Reshaping a nanobody against histidinol phosphate phosphatase

A phenylalanine on a helix, with a glutamate as its next neighbour, marked this site on histidinol phosphate phosphatase from Chloroflexota. Around it lay a short strand bearing threonines and a loop carrying arginines. The binder was a nanobody of 120 residues. All structures and binding outcomes described here were computed, and none was measured.

Target sequence: MDEGRRAHVSAVSDLKDAVLLTSELNTLAHYGRAEAWQRLVDATCIQRTWGDAYGYALVATGRAEIMVDPITEVWDCDPLPVTLEEAGGTFTDWRGRPTIYGGEAIATNGMLFEQVMGLVAGTRRAGQRGQTGL

Starting nanobody: QVQLQESGGGLVQAGGSLRLSCAASGSDDEIVSMGWYRQAPGKEREQVAGILSSGKAYYADSVKGRFTISRDNDTVYLQMNSLKPEDTAVYYCAALVYIDDEYGRVYKYWGQGTQVTVSS

The two are predicted to dock like this:
């Protein structure tokens, strides 16, 4: 490139204008996150699937706003906190903790972080019912 | 029930600086982020900055390079430099709290607000 520009997240501040990403739709239901995903779908304007690091790069470059994965491996996440945070965004687990060890991940453009957390936090109770097998 | 106590607002001339602070207390629940919002007369409240529990910060484009959010334990600060008349607003501290109960809910708590007025 002939310029030394740094990646930056988008300035989108309302979920209704956001592009929502996930790696694979089947994992959302498998890991008890189908209801959270549907709430995010209902609140956002466009939903796409982009796997691995590519979805997170789209958030970091301002091409999308939200990336959620209900299952992750640490080695896939290792560079992502620095990448997202240097671009002005966030990288957390589904409880909002900034960690790569959560086994699940959410990236946002920063300004949408609190709105996303408001839609995903309650899904833990739905997955809890399936977890116990009572 | 998080309680937020703000301070540091006031009147300043354009190009000046102010430092806001907000102390959070009163809850054993996890504060996942803290931040600052502002509301100018006749406008909607907007977030200007937020900071995660790790200390990582994010900003609205309108304040990048001029404002710095920081956190020391349960106290959050907003250093506002190169202030402009359009920064005039009531500034609100907010804390986002994850309540790890049967339902796993997230609540946002607000301070009372502090007036920042930037004169030309």

Residues are numbered sequentially along each chain, without an antibody numbering scheme. In the starting model, the nanobody's L52 and L96 lay against target F113, while its S33, Y37 and K108 made polar contacts with target E114. Each round altered the baseline, the best design up to that point, and was compared with it.

Round 1. The substitutions L52→F/G104→R gave a poorer predicted binder, and the baseline was kept. In CDR2, L52 had rested against target T90 and F113, whereas G104 in CDR3 had no stable contact. The variant could not be placed on the target with confidence. Phenylalanine may have crowded the leucine's space, or the loop may have needed glycine's flexibility, but the paired change could not separate these possibilities.

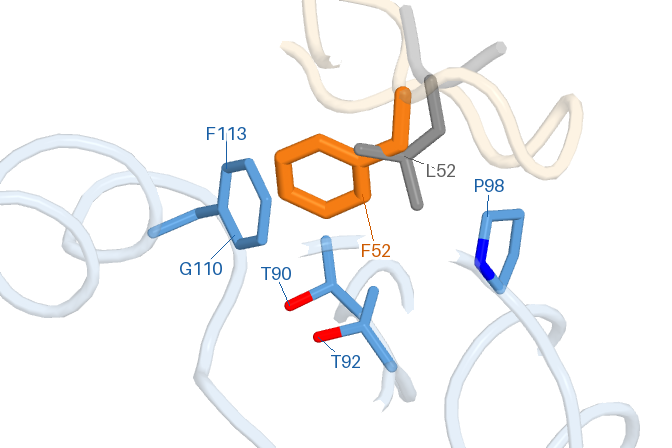
L52→F, with the variant laid onto the earlier pose, shows the old side chain in gray, the new one in orange and target T90, T92, P98, G110 and F113 in blue. The close-ups each come from a single predicted structure, whose polar contacts are dashed; some don't hold up in repeat predictions, and the text doesn't count them.

Round 2. K108→D made the nanobody a much poorer predicted binder. This CDR3 lysine had formed a salt bridge with target E114, and without it no reliable pose emerged. Aspartate removed the positive partner and would have brought a negative charge toward the glutamate, which probably explained the size of the loss. The lysine stayed.

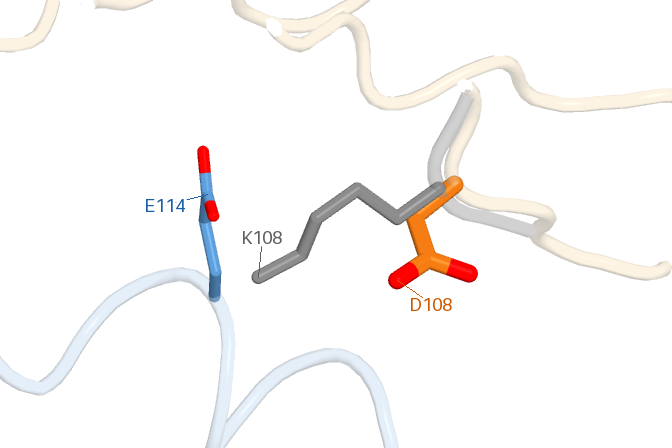
K108→D is shown near target E114, with the variant laid onto the earlier pose.

Round 3. With Y58→R, the design was again a much poorer predicted binder and was discarded. The CDR2 tyrosine had covered target T90, G110 and M111, while the arginine variant had no dependable placement. A threonine, a glycine and a methionine offer no countercharge, so this surface likely suited a broad aromatic ring better than a flexible, charged side chain.

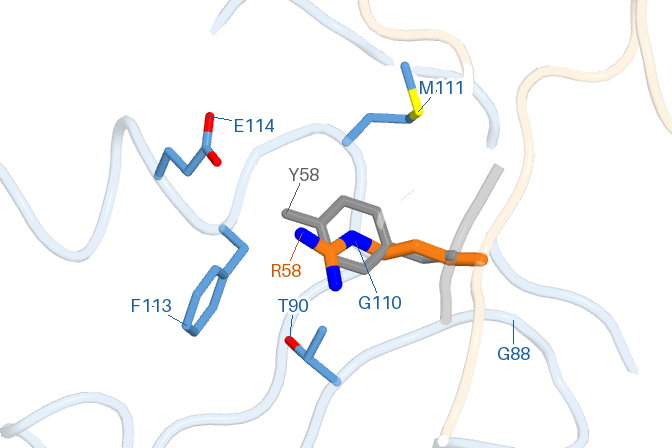
Y58→R is shown with target G88, T90, G110, M111, F113 and E114.

Round 4. E30→K produced a better predicted binder and was carried forward. In CDR1, E30 had formed a salt bridge with target R97, and the lysine made no lasting contact in its place. Elsewhere, however, D100 in CDR3 gained a salt bridge with target R95. The benefit may therefore have been indirect, through a changed arrangement of charges along the target's arginine loop.

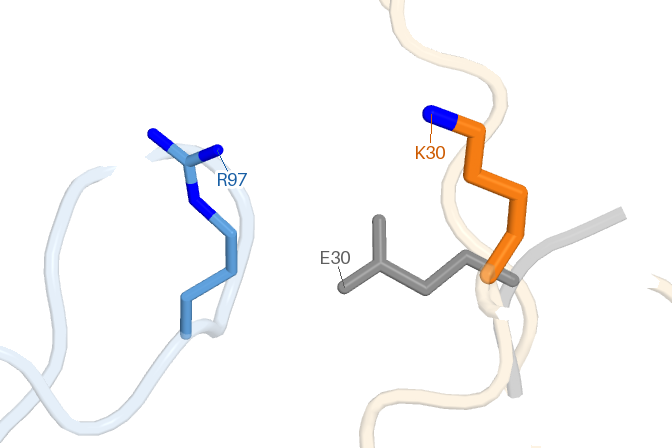
E30→K is shown beside target R97.

Round 5. A better predicted binder also came from M34→R, which joined K30 in the baseline. Neither methionine nor arginine at this CDR1 position touched the target consistently, so the contacts did not explain the gain. An effect on the nanobody's own structure was possible but was not shown.

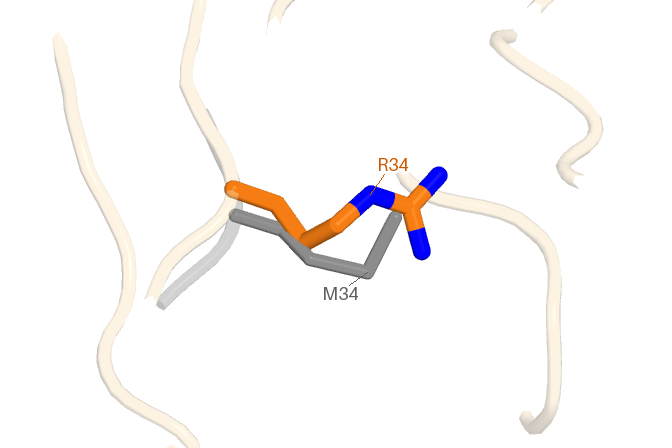
M34→R is shown with no target residue close enough to be drawn.

Round 6. Y59→K left the nanobody about as good a predicted binder as before, and it was not adopted. Tyrosine and lysine alike only grazed target M111 from this CDR2 position. So marginal a contact probably gave the side chain little influence, in contrast to its neighbour at 58.

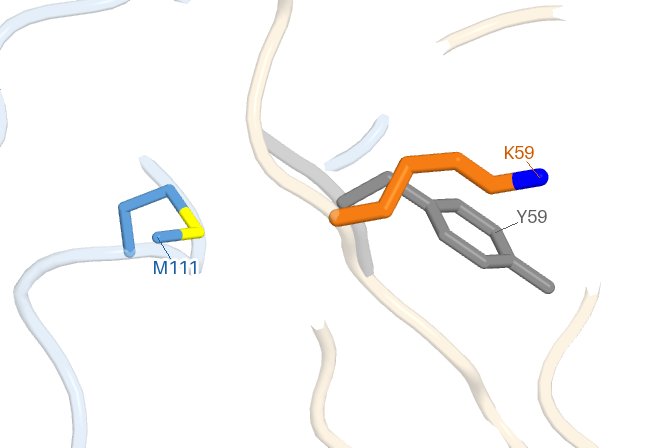
Y59→K is shown next to target M111.

Round 7. The S33→T variant was a poorer predicted binder, so serine was retained. In the baseline, this CDR1 residue touched target F113 and hydrogen-bonded to target E114. Threonine touched both but lost the hydrogen bond, and the pose shifted. Although threonine also has a hydroxyl, its extra methyl group may have prevented that hydroxyl from pointing at the glutamate.

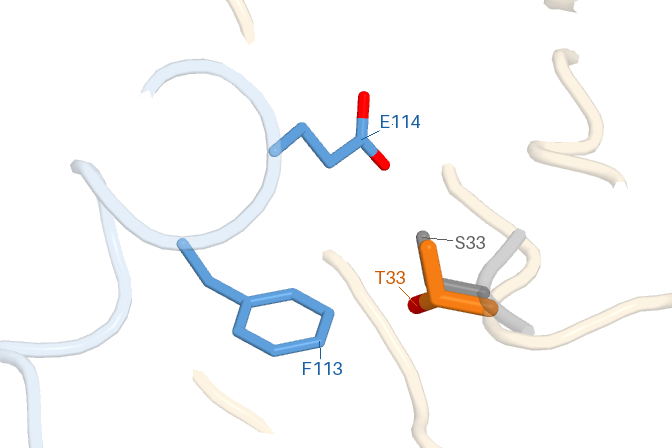
S33→T is shown with target F113 and E114.

Round 8. S54→F likewise yielded a poorer predicted binder and was dropped. The CDR2 serine had sat against target P98. Phenylalanine met the same proline, gained no other partner and came with a shift in the pose. Aromatic rings often stack well on proline, but here the nanobody seemed to have to move to accommodate one.

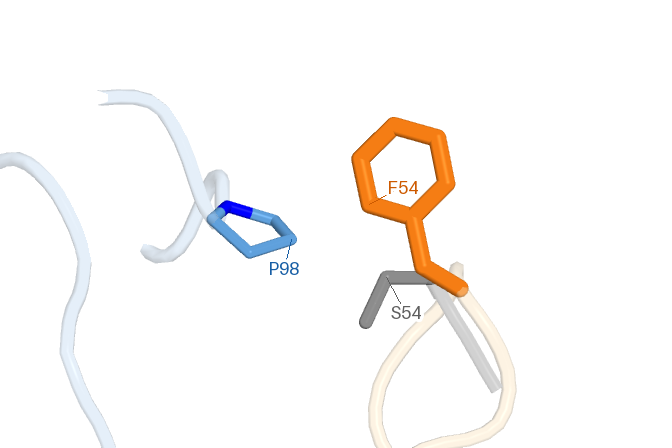
S54→F is shown beside target P98.

Round 9. The reversal K30→E, now with R34 present, gave neither a better nor a poorer predicted binder, and K30 remained. Where lysine had no steady partner, glutamate lay against target R97 and formed salt bridges with both R95 and R97. Meanwhile, the nanobody's Y98 lost a contact with target M117. That loss may have offset the new bridges, or exposed ion pairs may simply have been worth little here. The advantage of lysine in round 4 apparently depended on the surrounding sequence.

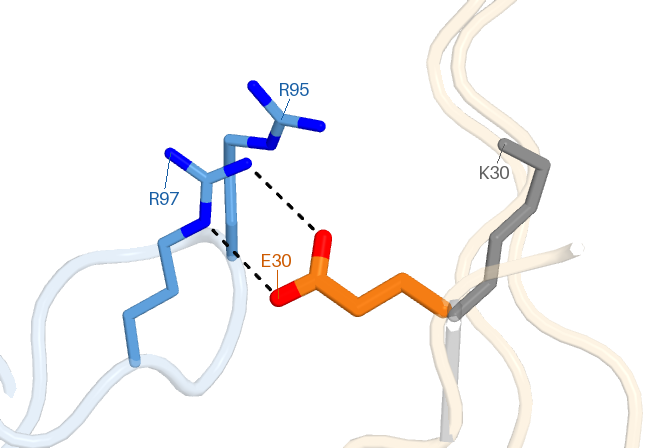
K30→E is shown with target R95 and R97.

Round 10. Together, Y59→W/Y103→W made a poorer predicted binder, and neither was kept. W59 brushed target M111 as lightly as tyrosine had. In CDR3, the backbone of Y103 had hydrogen-bonded to the backbones of target G122 and T123, and W103 kept only the bond to G122. The larger rings found no new partners, but the loss could not be assigned to either one.

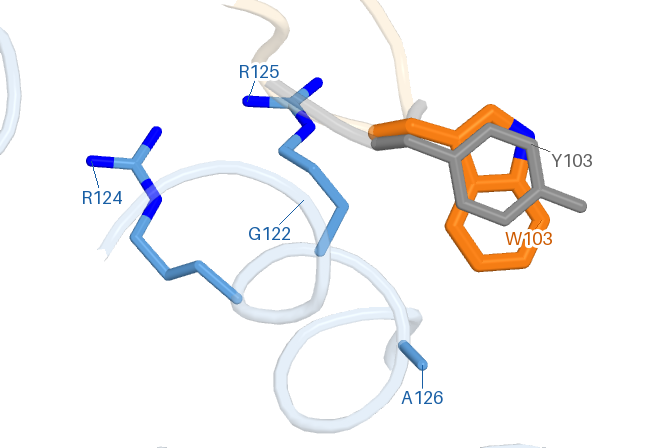
Y103→W is shown with target G122, R124, R125 and A126.

Round 11. After Y103→E, the design was an essentially unchanged predicted binder, and the baseline stood. Glutamate also kept the backbone bond to target G122 and gave up the one to T123, while the nanobody's Y98 lost its contact with target M117. Position 103 bonded through its main chain, which may explain why it tolerated such a different side chain. The result also suggested that losing the T123 bond was not enough to account for round 10.

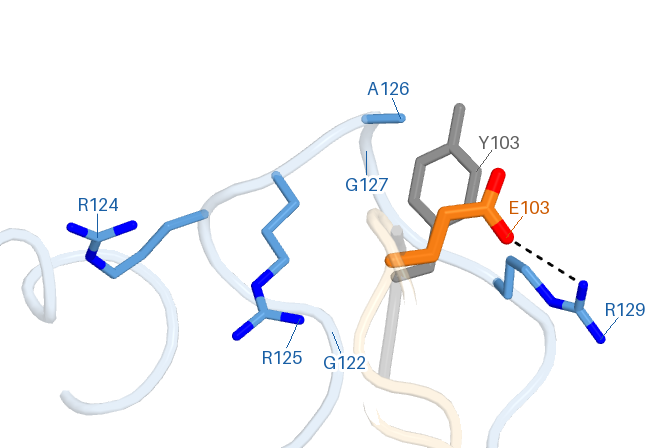
Y103→E is shown with target G122, R124, R125, A126, G127 and R129.

Round 12. K30→A/S33→F resulted in a much poorer predicted binder and was rejected. K30 had no regular contact to lose, whereas S33 had touched target F113 and hydrogen-bonded to E114. The variant's pose was too uncertain to interpret. Phenylalanine at 33 was the likelier cause, being bulky and without a hydroxyl where even threonine had fared badly, although alanine at 30 was not tested alone.

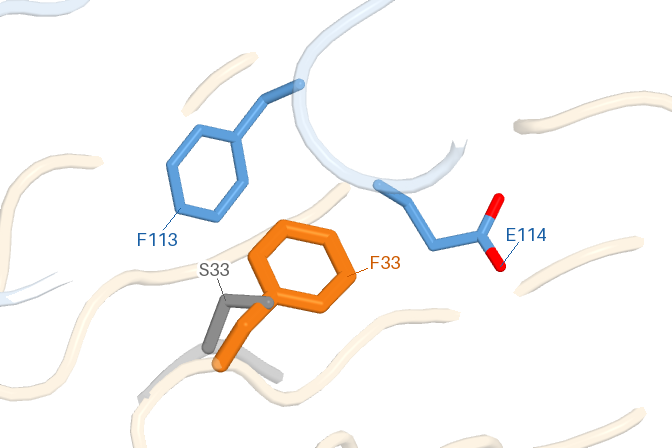
S33→F is shown with target F113 and E114.

Round 13. Y58→W gave a better predicted binder and entered the baseline. Tryptophan preserved the tyrosine's contacts with target T90, G110 and M111, extended to F113 and hydrogen-bonded to the backbone of G110. Framework residue Q47 also gained a hydrogen bond to the backbone of target M111. The indole probably suited this patch because it combines a wide flat face with an NH able to donate to a carbonyl. Arginine can donate too, so round 3 suggested that the uncharged aromatic surface mattered.

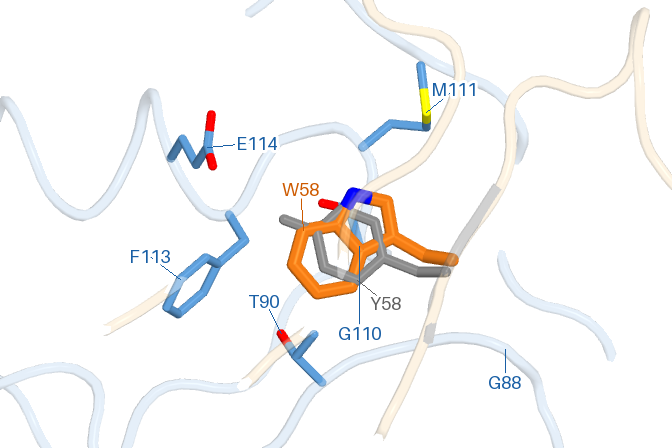
Y58→W is shown with target G88, T90, G110, M111, F113 and E114.

Round 14. The pair K30→D/K56→N was a better predicted binder, and both substitutions were carried forward. Aspartate at 30, like lysine, had no stable contact. In CDR2, K56 had touched target E85 and G88 and hydrogen-bonded to the backbone of E85. N56 still touched E85 but bonded instead to the backbone of G89, in the target's strand. A short amide may have fitted there better than a long lysine, though a contribution from D30 could not be excluded.

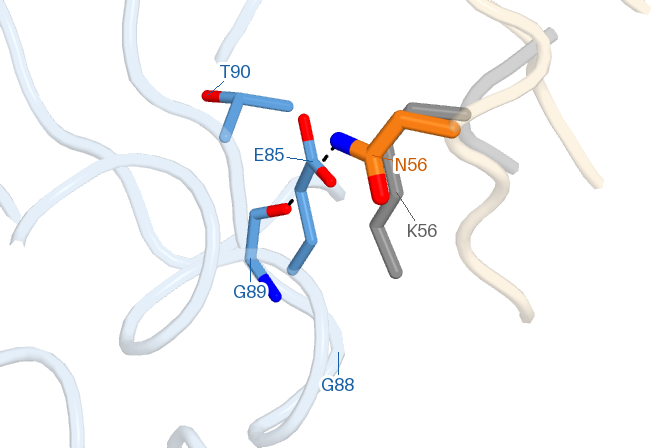
K56→N is shown with target E85, G88, G89 and T90.

Round 15. L52→I/N56→H led to a poorer predicted binder, leaving the baseline as it was. Isoleucine kept the leucine's contact with target F113 but exchanged T90 for P98. Histidine retained the asparagine's contact with target E85 and its bond to the G89 backbone, and added a contact with G88. Isoleucine branches closer to the backbone and may have filled the space less well, but the larger histidine could also have been responsible.

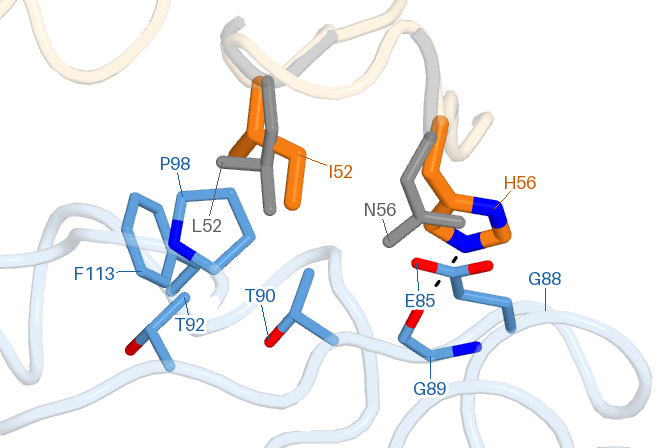
N56→H and L52→I are shown with target E85, G88, G89, T90, T92, P98 and F113.

Round 16. With Y98→K came a much poorer predicted binder, and tyrosine was kept. This CDR3 ring had lain against target R95. Lysine still touched the arginine but placed a positive charge close to it, and the nanobody's D100 lost its salt bridge with R95. A new contact between the nanobody's V32 and target F113 did not compensate. Repulsion had probably replaced a favorable pairing of aromatic ring and arginine.

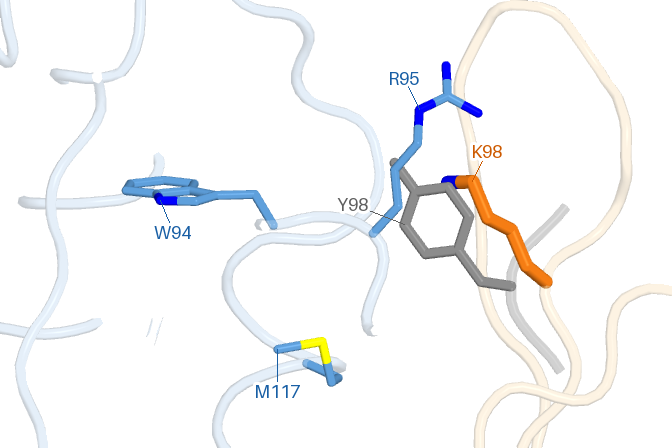
Y98→K is shown with target W94, R95 and M117.

The best design overall was that of round 14, which differed from the start by E30→D/M34→R/K56→N/Y58→W. It was a much better predicted binder than the starting nanobody, and its interface was modelled with confidence.

Final nanobody: QVQLQESGGGLVQAGGSLRLSCAASGSDDDIVSRGWYRQAPGKEREQVAGILSSGNAWYADSVKGRFTISRDNDTVYLQMNSLKPEDTAVYYCAALVYIDDEYGRVYKYWGQGTQVTVSS

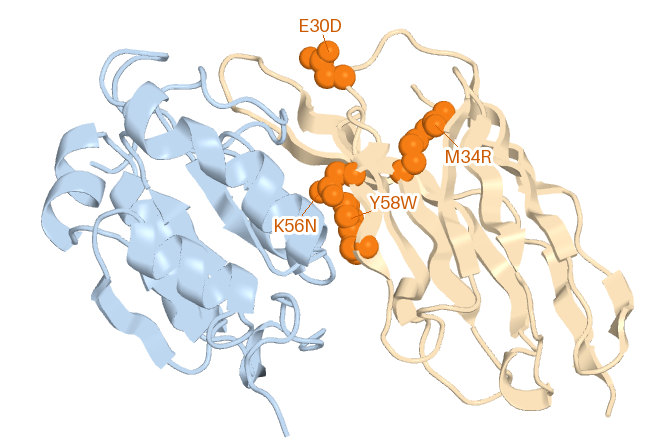
The whole final complex is shown with the target in pale blue, the nanobody in pale orange and the side chains that differ from the start as orange spheres.

On this target, the predictions favored a large aromatic at nanobody position 58, best of all tryptophan, over target T90, G110, M111 and F113. Target E114 was best served by a small hydroxyl at 33 and a positive charge at 108, with Y37 adding a hydrogen bond. Target R95 was suited by an aromatic ring at 98, with D100 as its salt-bridge partner. Leucine at 52 and asparagine at 56 completed the preferred surface, although both were judged only in paired substitutions, and R34 helped for reasons the contacts did not reveal. Position 30 showed no consistent charge preference, and 59 and 103 each tolerated a charged replacement. The predictions argued against extra bulk at 33 or 54, arginine at 58, and like charges facing target E114 or R95.